# Reading a minibinder interface, swap by swap

Target, a SWIM-type domain-containing protein from Thermaceae: MRLELESLLALADERVLERGKTLFLRGAVLEAARSRNRLQARVQGSAPFPYRVEIDLNKGEWRCSCPYTWGPVCKHLVAVAFAALEAPEIFARKKLGRSTPVNLKPLLELSDDELLRFLWQLAEERPELMEEFAYNLMQRYE

Starting minibinder, 70 residues: GLSREEKIEKITKKNNRDLKKAKKVQNKIMKENPGFGEDEINKKFHQTKDGREFDELDDDYWDELIKLLQ

Folding the sequences together gives this model.
């Protein structure tokens, strides 16, 4: 874990490292969780909602929902990596999904007809997602 | 120069003004985009000039505050 986290941090330039360390120190890393070598957290930045951060050290993959595109690692990823190195105890041990779910409670309150219309619209806009969903439903795999 | 406490007060007053401006932008975007998810709202915030400026100013405020508290 440490070597992989240090490899992630090595991809960030000095300014990104400093800003990520500041985010960690000010307590911006929220809802931190881990399962083996997979990490998830929310990072409160300046935007209305905290960003979602995922780090999969086994695959060497990571992502953040922030708009940063100027390099492979944003300050939010740095903050989570620093938290994992310096304060691993803030990460609750639990099973992790592949991504942090959105709030689906409004969808659960839809009638069957409304839900089918939503699914139909989603199938029109993102057919690749609906094909994967239908395949997984028929296979009953998670 | 200014004492540690005076420096903290100065940067905090400035940050409060910047926060009020940013909250107006946040509220406008959320009001104009009902039903959009968190990621989409955050993207719209950062596409505004005010959202981009506040992100920088917020970083500067916290950098200075952490230094003063160390």
């Amino acid at each position: 874990m440490r070597l992989e986290l240090e490899s992630l941090l090595a991809l960030a330039d000095e300014r990104v490292l400093e800003r990520g360390k500041t985010l960690f120190l000010r307590g911006a890393v929220l809802e931190a969780a881990r399962s083996r070598n997979r990490l998830q957290a929310r990072v409160q930045g300046s935007a209305p909602f905290p960003y979602r951060v995922e780090i999969d050290l086994n695959k060497g993959e990571w992502r953040c929902s922030c708009p940063y595109t100027w390099g492979p690692v944003c300050k939010h990823l740095v903050a989570v990596a620093f938290a994992a190195l310096e304060a691993p105890e803030i990460f609750a041990r639990k099973k992790l999904g592949r991504s942090t779910p959105v709030n689906l409670k409004p969808l659960l309150e839809l009638s069957d007809d409304e839900l089918l219309r939503f699914l139909w619209q989603l199938a029109e806009e993102r057919p690749e997602l609906m094909e994967e969903f239908a395949y997984n439903l028929m296979q009953r795999y998670e | 120069g200014l004492s540690r406490e005076e420096k903290i007060e100065k940067i905090t007053k400035k940050n409060n003004r910047d926060l009020k401006k940013a909250k107006k932008v946040q509220n406008k975007i959320m009001k104009e985009n009902p039903g959009f998810g968190e990621d989409e709202i955050n993207k719209k915030f950062h596409q505004t000039k005010d959202g981009r400026e506040f992100d920088e100013l917020d970083d500067d405020y916290w950098d200075e505050l952490i230094k003063l508290l160390q």

The target site combines a loop, Ser46 through Pro50, flanked by strand residues Arg42, Tyr51 and Arg52, with a largely basic helical surface that includes Arg19, Thr22, Arg26 and Lys75. Binder helix 2 lies along the loop, and helix 3 faces the helical surface.

All structures and outcomes here are computed, with nothing measured in a lab. Each trial alters the current lead, initially the starting design, and its swaps carry forward only if the variant ranks higher.

## Trial 1: Asn42Tyr/Asp55Asn

What follows from enlarging one side chain and neutralizing another?

Prediction: Computed binding drops sharply. Binder Asn42 ordinarily hydrogen-bonds to the backbone of target Phe49, and Asp55 pairs with target Lys75. The variant cannot be placed reliably, and either loss could matter.

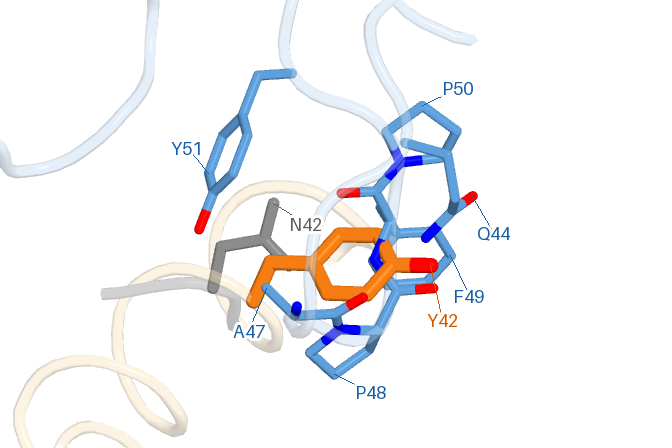
Asn42Tyr overlaid on the earlier pose, with the old side chain gray, the new one orange, and target residues including Phe49 and Tyr51 blue. Here and below, any dashes link polar atoms that lie close in one sampled model; only those that persist from model to model count as bonds in the text.

## Trial 2: Ile41Leu/Asp59Gln/Asp63Trp

How does an isomer swap fare alongside the removal of two acids?

Prediction: The variant underperforms in silico, and its placement is uncertain. In the lead, Ile41 rests against target Pro48 and Phe49, while both aspartates pair with target Arg19. Lost charge attraction may contribute.

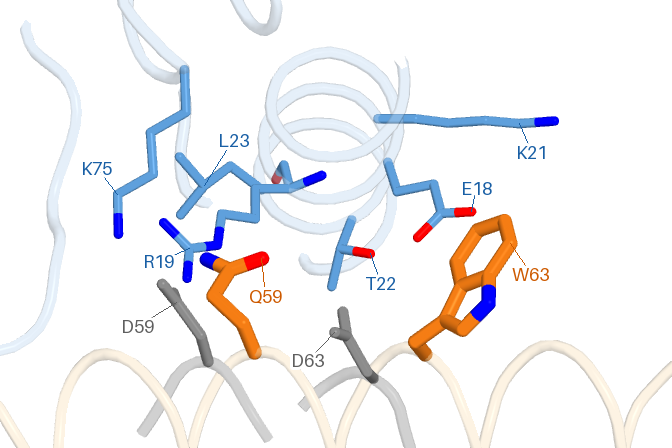
Asp59Gln/Asp63Trp near target Arg19, Thr22 and Lys75.

## Trial 3: Phe45Tyr

Does one added hydroxyl matter?

Prediction: It is expected to reduce affinity. Binder Phe45 covers target Ser46, Ala47 and Pro48. A hydroxyl may be hard to accommodate there, though no dependable structure confirms this.

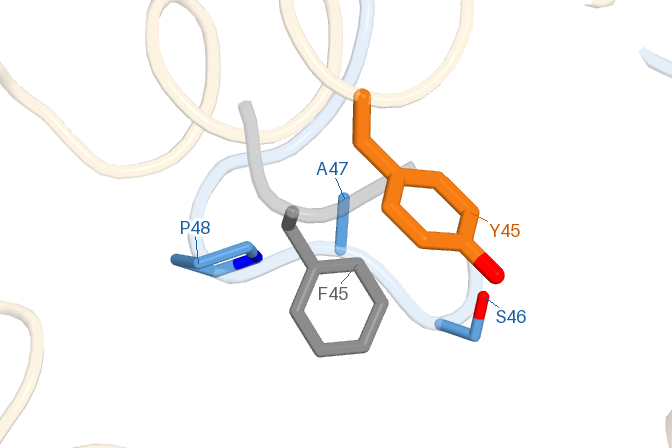
Phe45Tyr overlaid on the earlier pose beside target Ser46, Ala47 and Pro48.

## Trial 4: Glu38Trp

What happens when an indole replaces this helix 2 acid?

Prediction: Computed binding goes down, leaving the docking unresolved. Binder Glu38 both touches target Phe49 and forms a salt bridge with target Arg42. Tryptophan cannot supply the charge, a plausible cost.

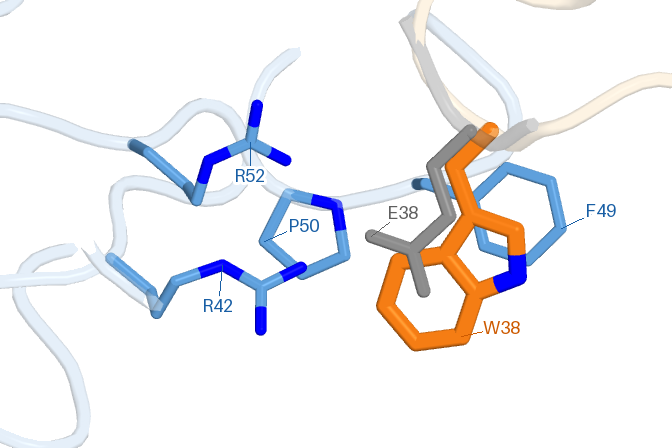
Glu38Trp overlaid on the earlier pose near target Arg42 and Phe49.

## Trial 5: Gln26Leu/Phe45Leu

How do two leucines suit the target loop?

Prediction: They are predicted to be strongly deleterious. Both original residues contact target Pro48, and Gln26 hydrogen-bonds to the backbone of target Ser46, which a leucine side chain cannot do. The new contacts are uncertain.

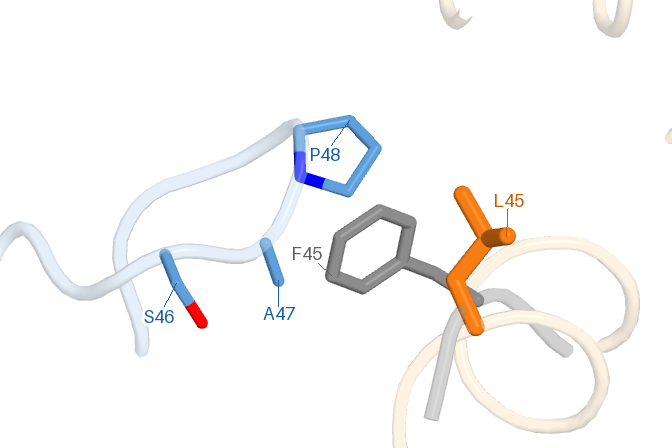
Phe45Leu overlaid on the earlier pose beside target Ala47 and Pro48.

## Trial 6: Glu38Tyr/Ile41Val/Asp60Pro

What do an aromatic ring, a shorter branch and a proline do together?

Prediction: The design falls far behind in the prediction, with no trustworthy placement. It gives up the acids that pair with target Arg42 and Arg19, and proline may also distort helix 3.

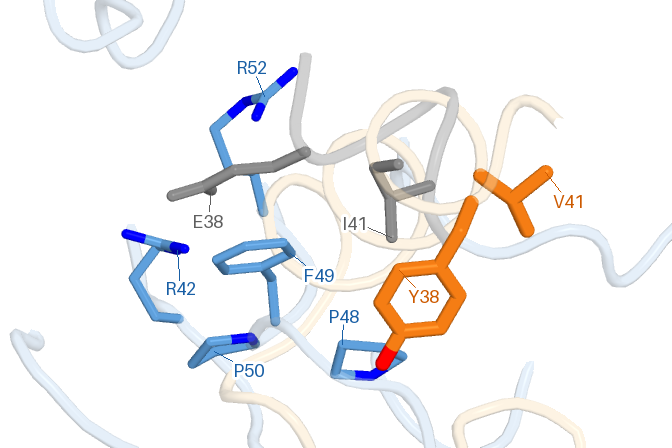
Glu38Tyr/Ile41Val overlaid on the earlier pose near target Arg42, Pro48 and Phe49.

## Trial 7: Asn42Ile/His46Met

How does a more hydrophobic helix 2 fare?

Prediction: It underperforms in silico, and the binding mode is unclear. Binder Asn42 and His46 hydrogen-bond to the target's Phe49 backbone and Tyr51, respectively. Neither replacement offers comparable polar chemistry.

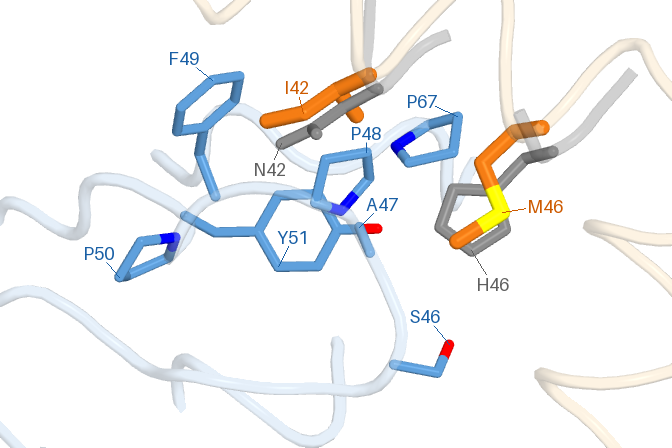
Asn42Ile/His46Met near target Phe49, Tyr51 and Pro67.

## Trial 8: Asp55Met

What if a flexible, nonpolar side chain replaces this helix 3 acid?

Prediction: Computed binding goes up, making this the current lead. Met55 still rests against target Ser46 but loses aspartate's hydrogen bond to it and the salt bridge with target Lys75. Binder Asp58 gains contact with that serine, while binder Gln26 loses its hydrogen bond. These contacts do not readily explain the gain.

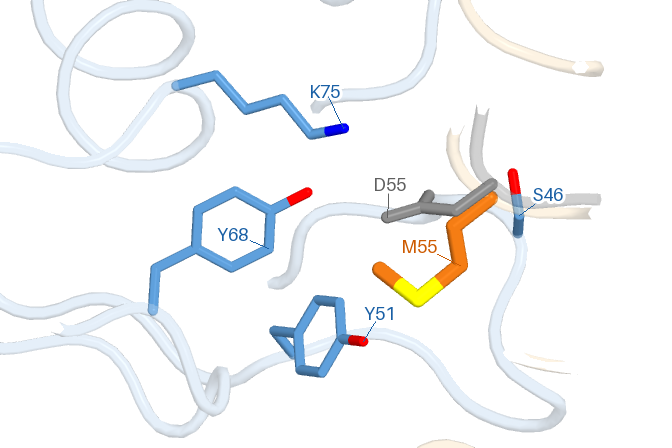
Asp55Met near target Ser46, Tyr51 and Lys75.

## Trial 9: Met30Ile/Glu38Asp/Asp59Gly

What comes of branching one side chain and trimming two?

Prediction: The combination is expected to reduce affinity. The binder shifts, bringing Ile30 against target Phe49 and restoring the Gln26 hydrogen bond. However, Asp38 pairs only with target Arg42, whereas the lead's Glu38 also reaches Arg52, and Gly59 forfeits bridges to target Arg19 and Lys75. The losses apparently outweigh the gains.

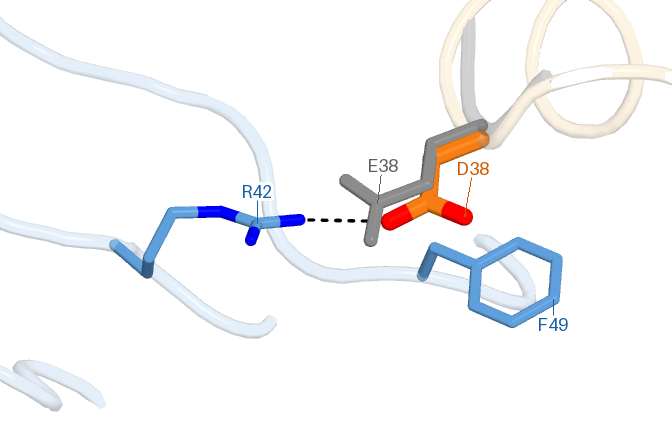
Glu38Asp near target Arg42 and Phe49, with the old binder overlaid on the new pose.

## Trial 10: Glu38Asp/Asp59His/Asp60Glu

What if two acids change length and a third becomes histidine?

Prediction: Computed binding falls steeply, and no clear arrangement emerges. Histidine removes the charge that Asp59 offers target Arg19 and Lys75, while the resized acids may meet their arginine partners less well.

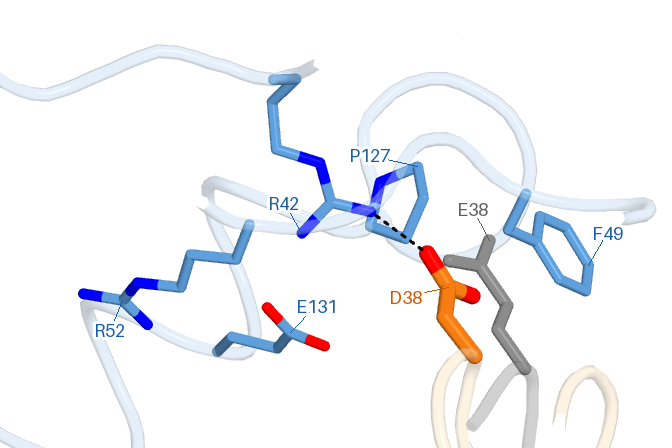
Glu38Asp with target Arg42, Phe49 and Arg52.

## Trial 11: Asp60Tyr/Asp63Val

How does helix 3 fare with two fewer acids?

Prediction: The variant outperforms in silico and becomes the current lead. Both swaps remove salt bridges to target Arg19. In a shifted pose, Val63 nestles against target Glu18 and Thr22, while Tyr60 finds no consistent partner. Binder Glu38, His46 and Ile66 lose their respective links to target Arg52, Tyr51 and Thr22. Valine's packing may compensate, but neither swap is tested alone.

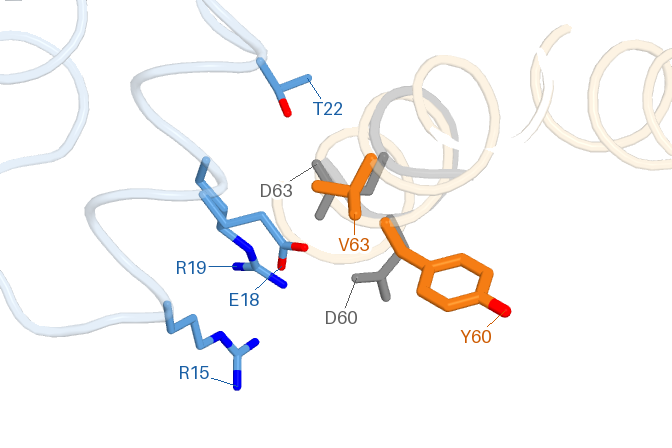
Asp60Tyr/Asp63Val near target Glu18, Arg19 and Thr22.

## Trial 12: Asp59Ser/Val63Met/Ile66Val

What do a serine and two resized hydrophobic residues bring?

Prediction: They are expected to reduce affinity greatly. Serine cannot keep the salt bridges to target Arg19 and Lys75, and the other swaps may disturb packing at target Thr22 and Leu25. The modelled geometry is too uncertain to tell.

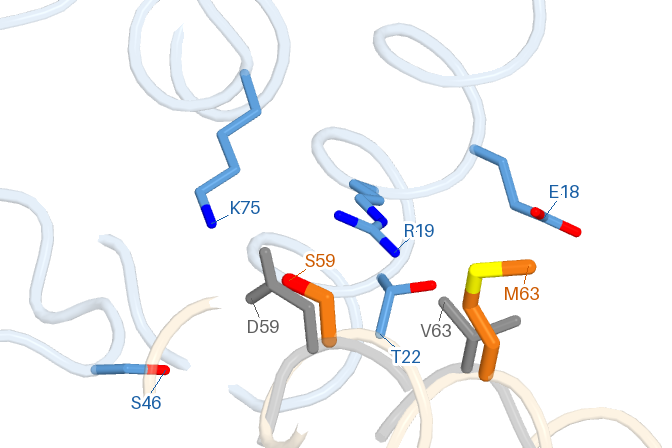
Asp59Ser/Val63Met overlaid on the earlier pose near target Arg19, Thr22 and Lys75.

## Trial 13: Glu38Ile/Asp59Asn

What if helices 2 and 3 each give up a charge?

Prediction: The design underperforms badly in silico, without a settled orientation. Removing the partners of target Arg42, Arg19 and Lys75 probably weakens attraction to both parts of the site.

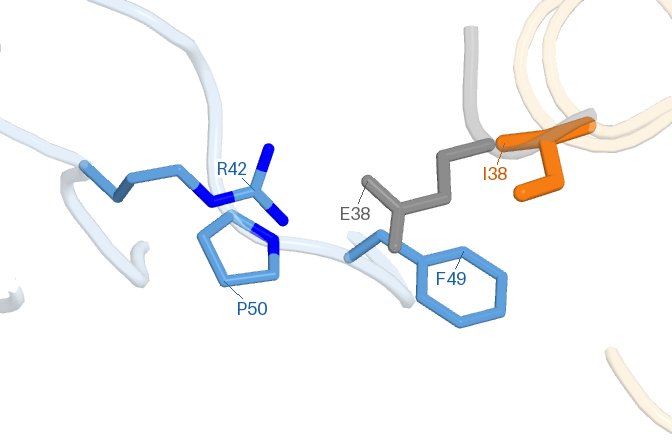
Glu38Ile overlaid on the earlier pose near target Arg42 and Phe49.

## Trial 14: Phe54Tyr/Trp62Tyr/Val63Glu

How does a more polar helix 3 perform?

Prediction: It is predicted to be highly deleterious. The lead's Phe54 touches target Ser46, Trp62 leans on target Arg26, and Val63 meets target Glu18. That glutamate might repel binder Glu63, although the variant's contacts are unresolved.

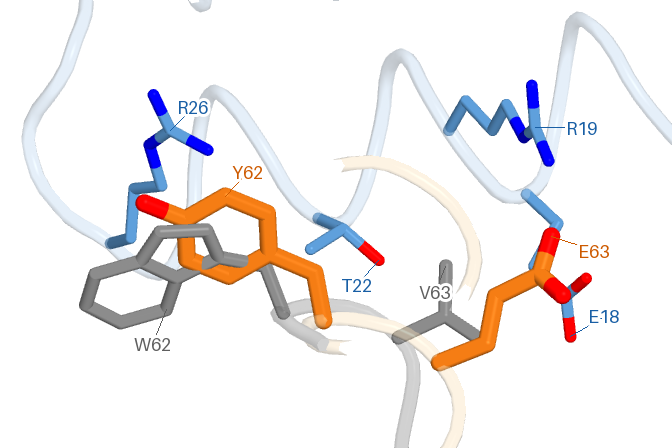
Trp62Tyr/Val63Glu overlaid on the earlier pose near target Glu18, Thr22 and Arg26.

## Trial 15: Gln26Leu/Glu38Phe/Glu56Tyr

What happens with more hydrophobic residues on three helices?

Prediction: Computed binding plunges, and the complex is poorly defined. The lead's Gln26 touches target Pro48, Glu38 pairs with target Arg42, and Glu56 with target Arg15 and Arg19. Losing those charge pairs is a possible cause.

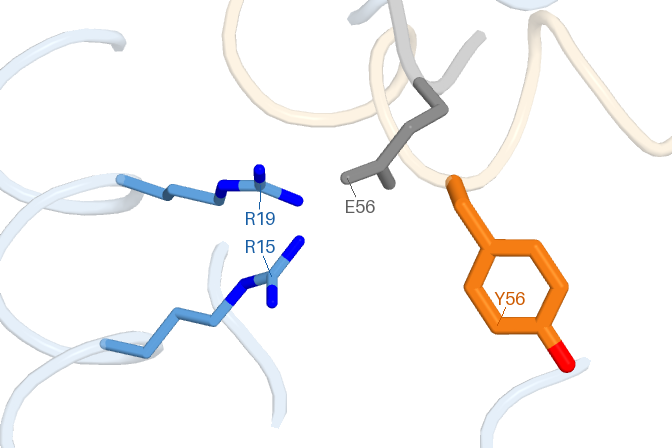
Glu56Tyr overlaid on the earlier pose near target Arg15 and Arg19.

## Trial 16: Gln26Phe/Trp62Asp/Val63Asp

How do a phenylalanine and two extra acids suit this site?

Prediction: The variant comes out far behind in the prediction. Phe26 retains contact with target Pro48, Asp62 pairs with target Arg26 and Lys75, and Asp63 with target Arg19. Yet the binder shifts, losing its tryptophan and valine packing and the Glu56 bridge to target Arg15. New salt bridges seem insufficient to replace the earlier fit.

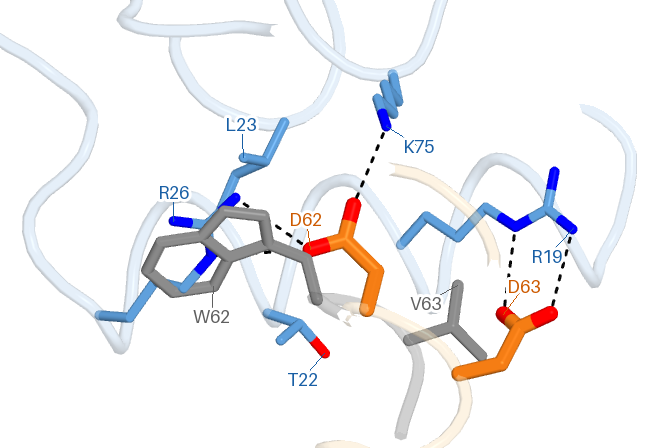
Trp62Asp/Val63Asp near target Arg19, Arg26 and Lys75, with the old binder overlaid on the new pose.

## Trial 17: His46Met/Met55Asp/Tyr60Asp

What if two original aspartates return alongside a new methionine?

Prediction: The set is predicted to be beneficial and becomes the current lead. Met46 touches target Pro67, as histidine does. Asp55 regains its bonds to target Ser46 and Lys75, and Asp60 its bridge to target Arg19. These may help, but Asp55Met alone is favored in trial 8, so the credit cannot be assigned.

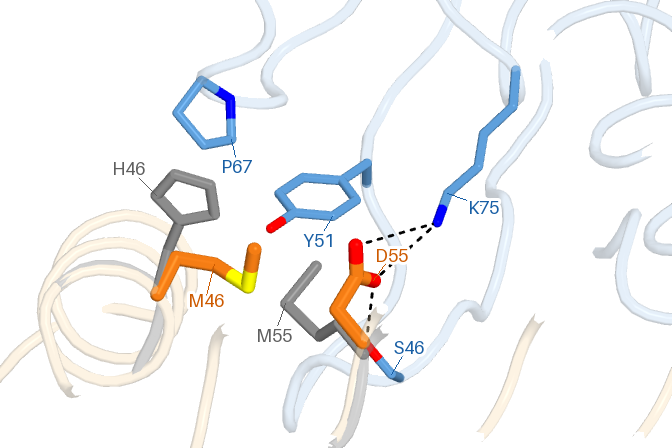
His46Met/Met55Asp near target Ser46, Pro67 and Lys75, with the old binder overlaid on the new pose.

## Trial 18: Phe45Ala/Glu56Asp

What follows from removing a ring and shortening an acid?

Prediction: The pair is predicted to be roughly neutral, so the lead stays. Ala45 keeps contact with target Pro48 but not Ala47, which binder Met46 now touches instead of Pro67. Asp56 pairs with target Arg19 as well as Arg15, and binder Gln26 regains its hydrogen bond, perhaps offsetting the missing ring.

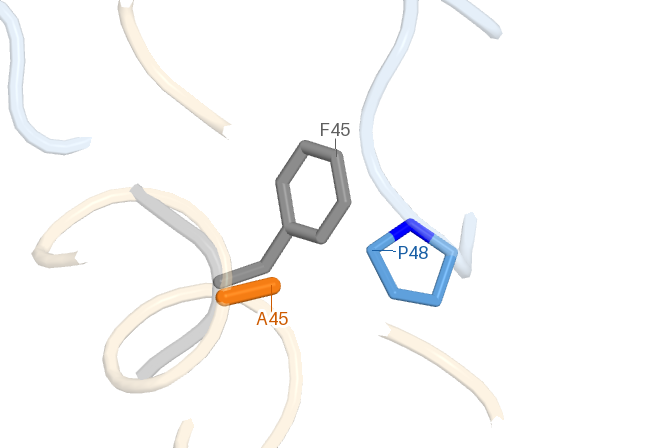
Phe45Ala beside target Pro48, with the old binder overlaid on the new pose.

## What this target wants

The best design comes from trial 17. It differs from the start only by His46Met/Asp63Val, yet far outperforms it in silico.

Final sequence: GLSREEKIEKITKKNNRDLKKAKKVQNKIMKENPGFGEDEINKKFMQTKDGREFDELDDDYWVELIKLLQ

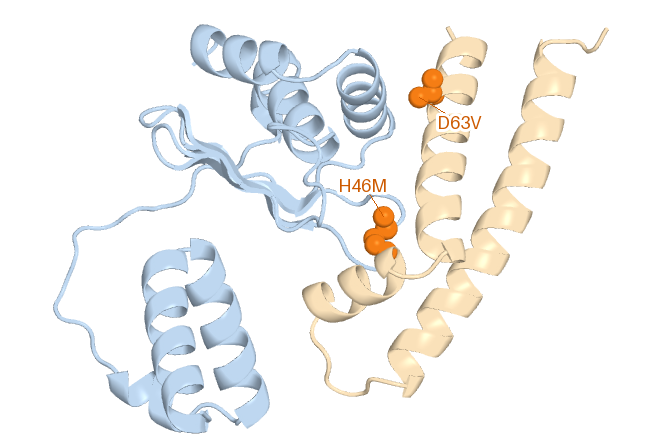
The final complex, with the target pale blue, the binder pale orange and the His46Met/Asp63Val side chains as orange spheres.

Along the target loop, the predictions favor nonpolar packing from binder Ile41 and Phe45, a backbone hydrogen bond from Asn42, and acids at 38 and 39 facing target Arg42 and Arg52. Methionine at binder position 46 fits beside target Pro67.

On helix 3, they favor acids at 55, 56, 58, 59 and 60 opposite the target's basic residues, although 55 and 60 admit alternatives. Every variant replacing Asp59 falls behind, always with other swaps present. Farther along, hydrophobic Trp62, Val63 and Ile66 cover target Arg26, Thr22 and Leu25.

The predictions discourage tryptophan at binder position 38 and tyrosine at 45. Less directly, they caution against replacing Asn42 or Trp62, putting proline in helix 3, or trading that helix's hydrophobic contacts for more charge.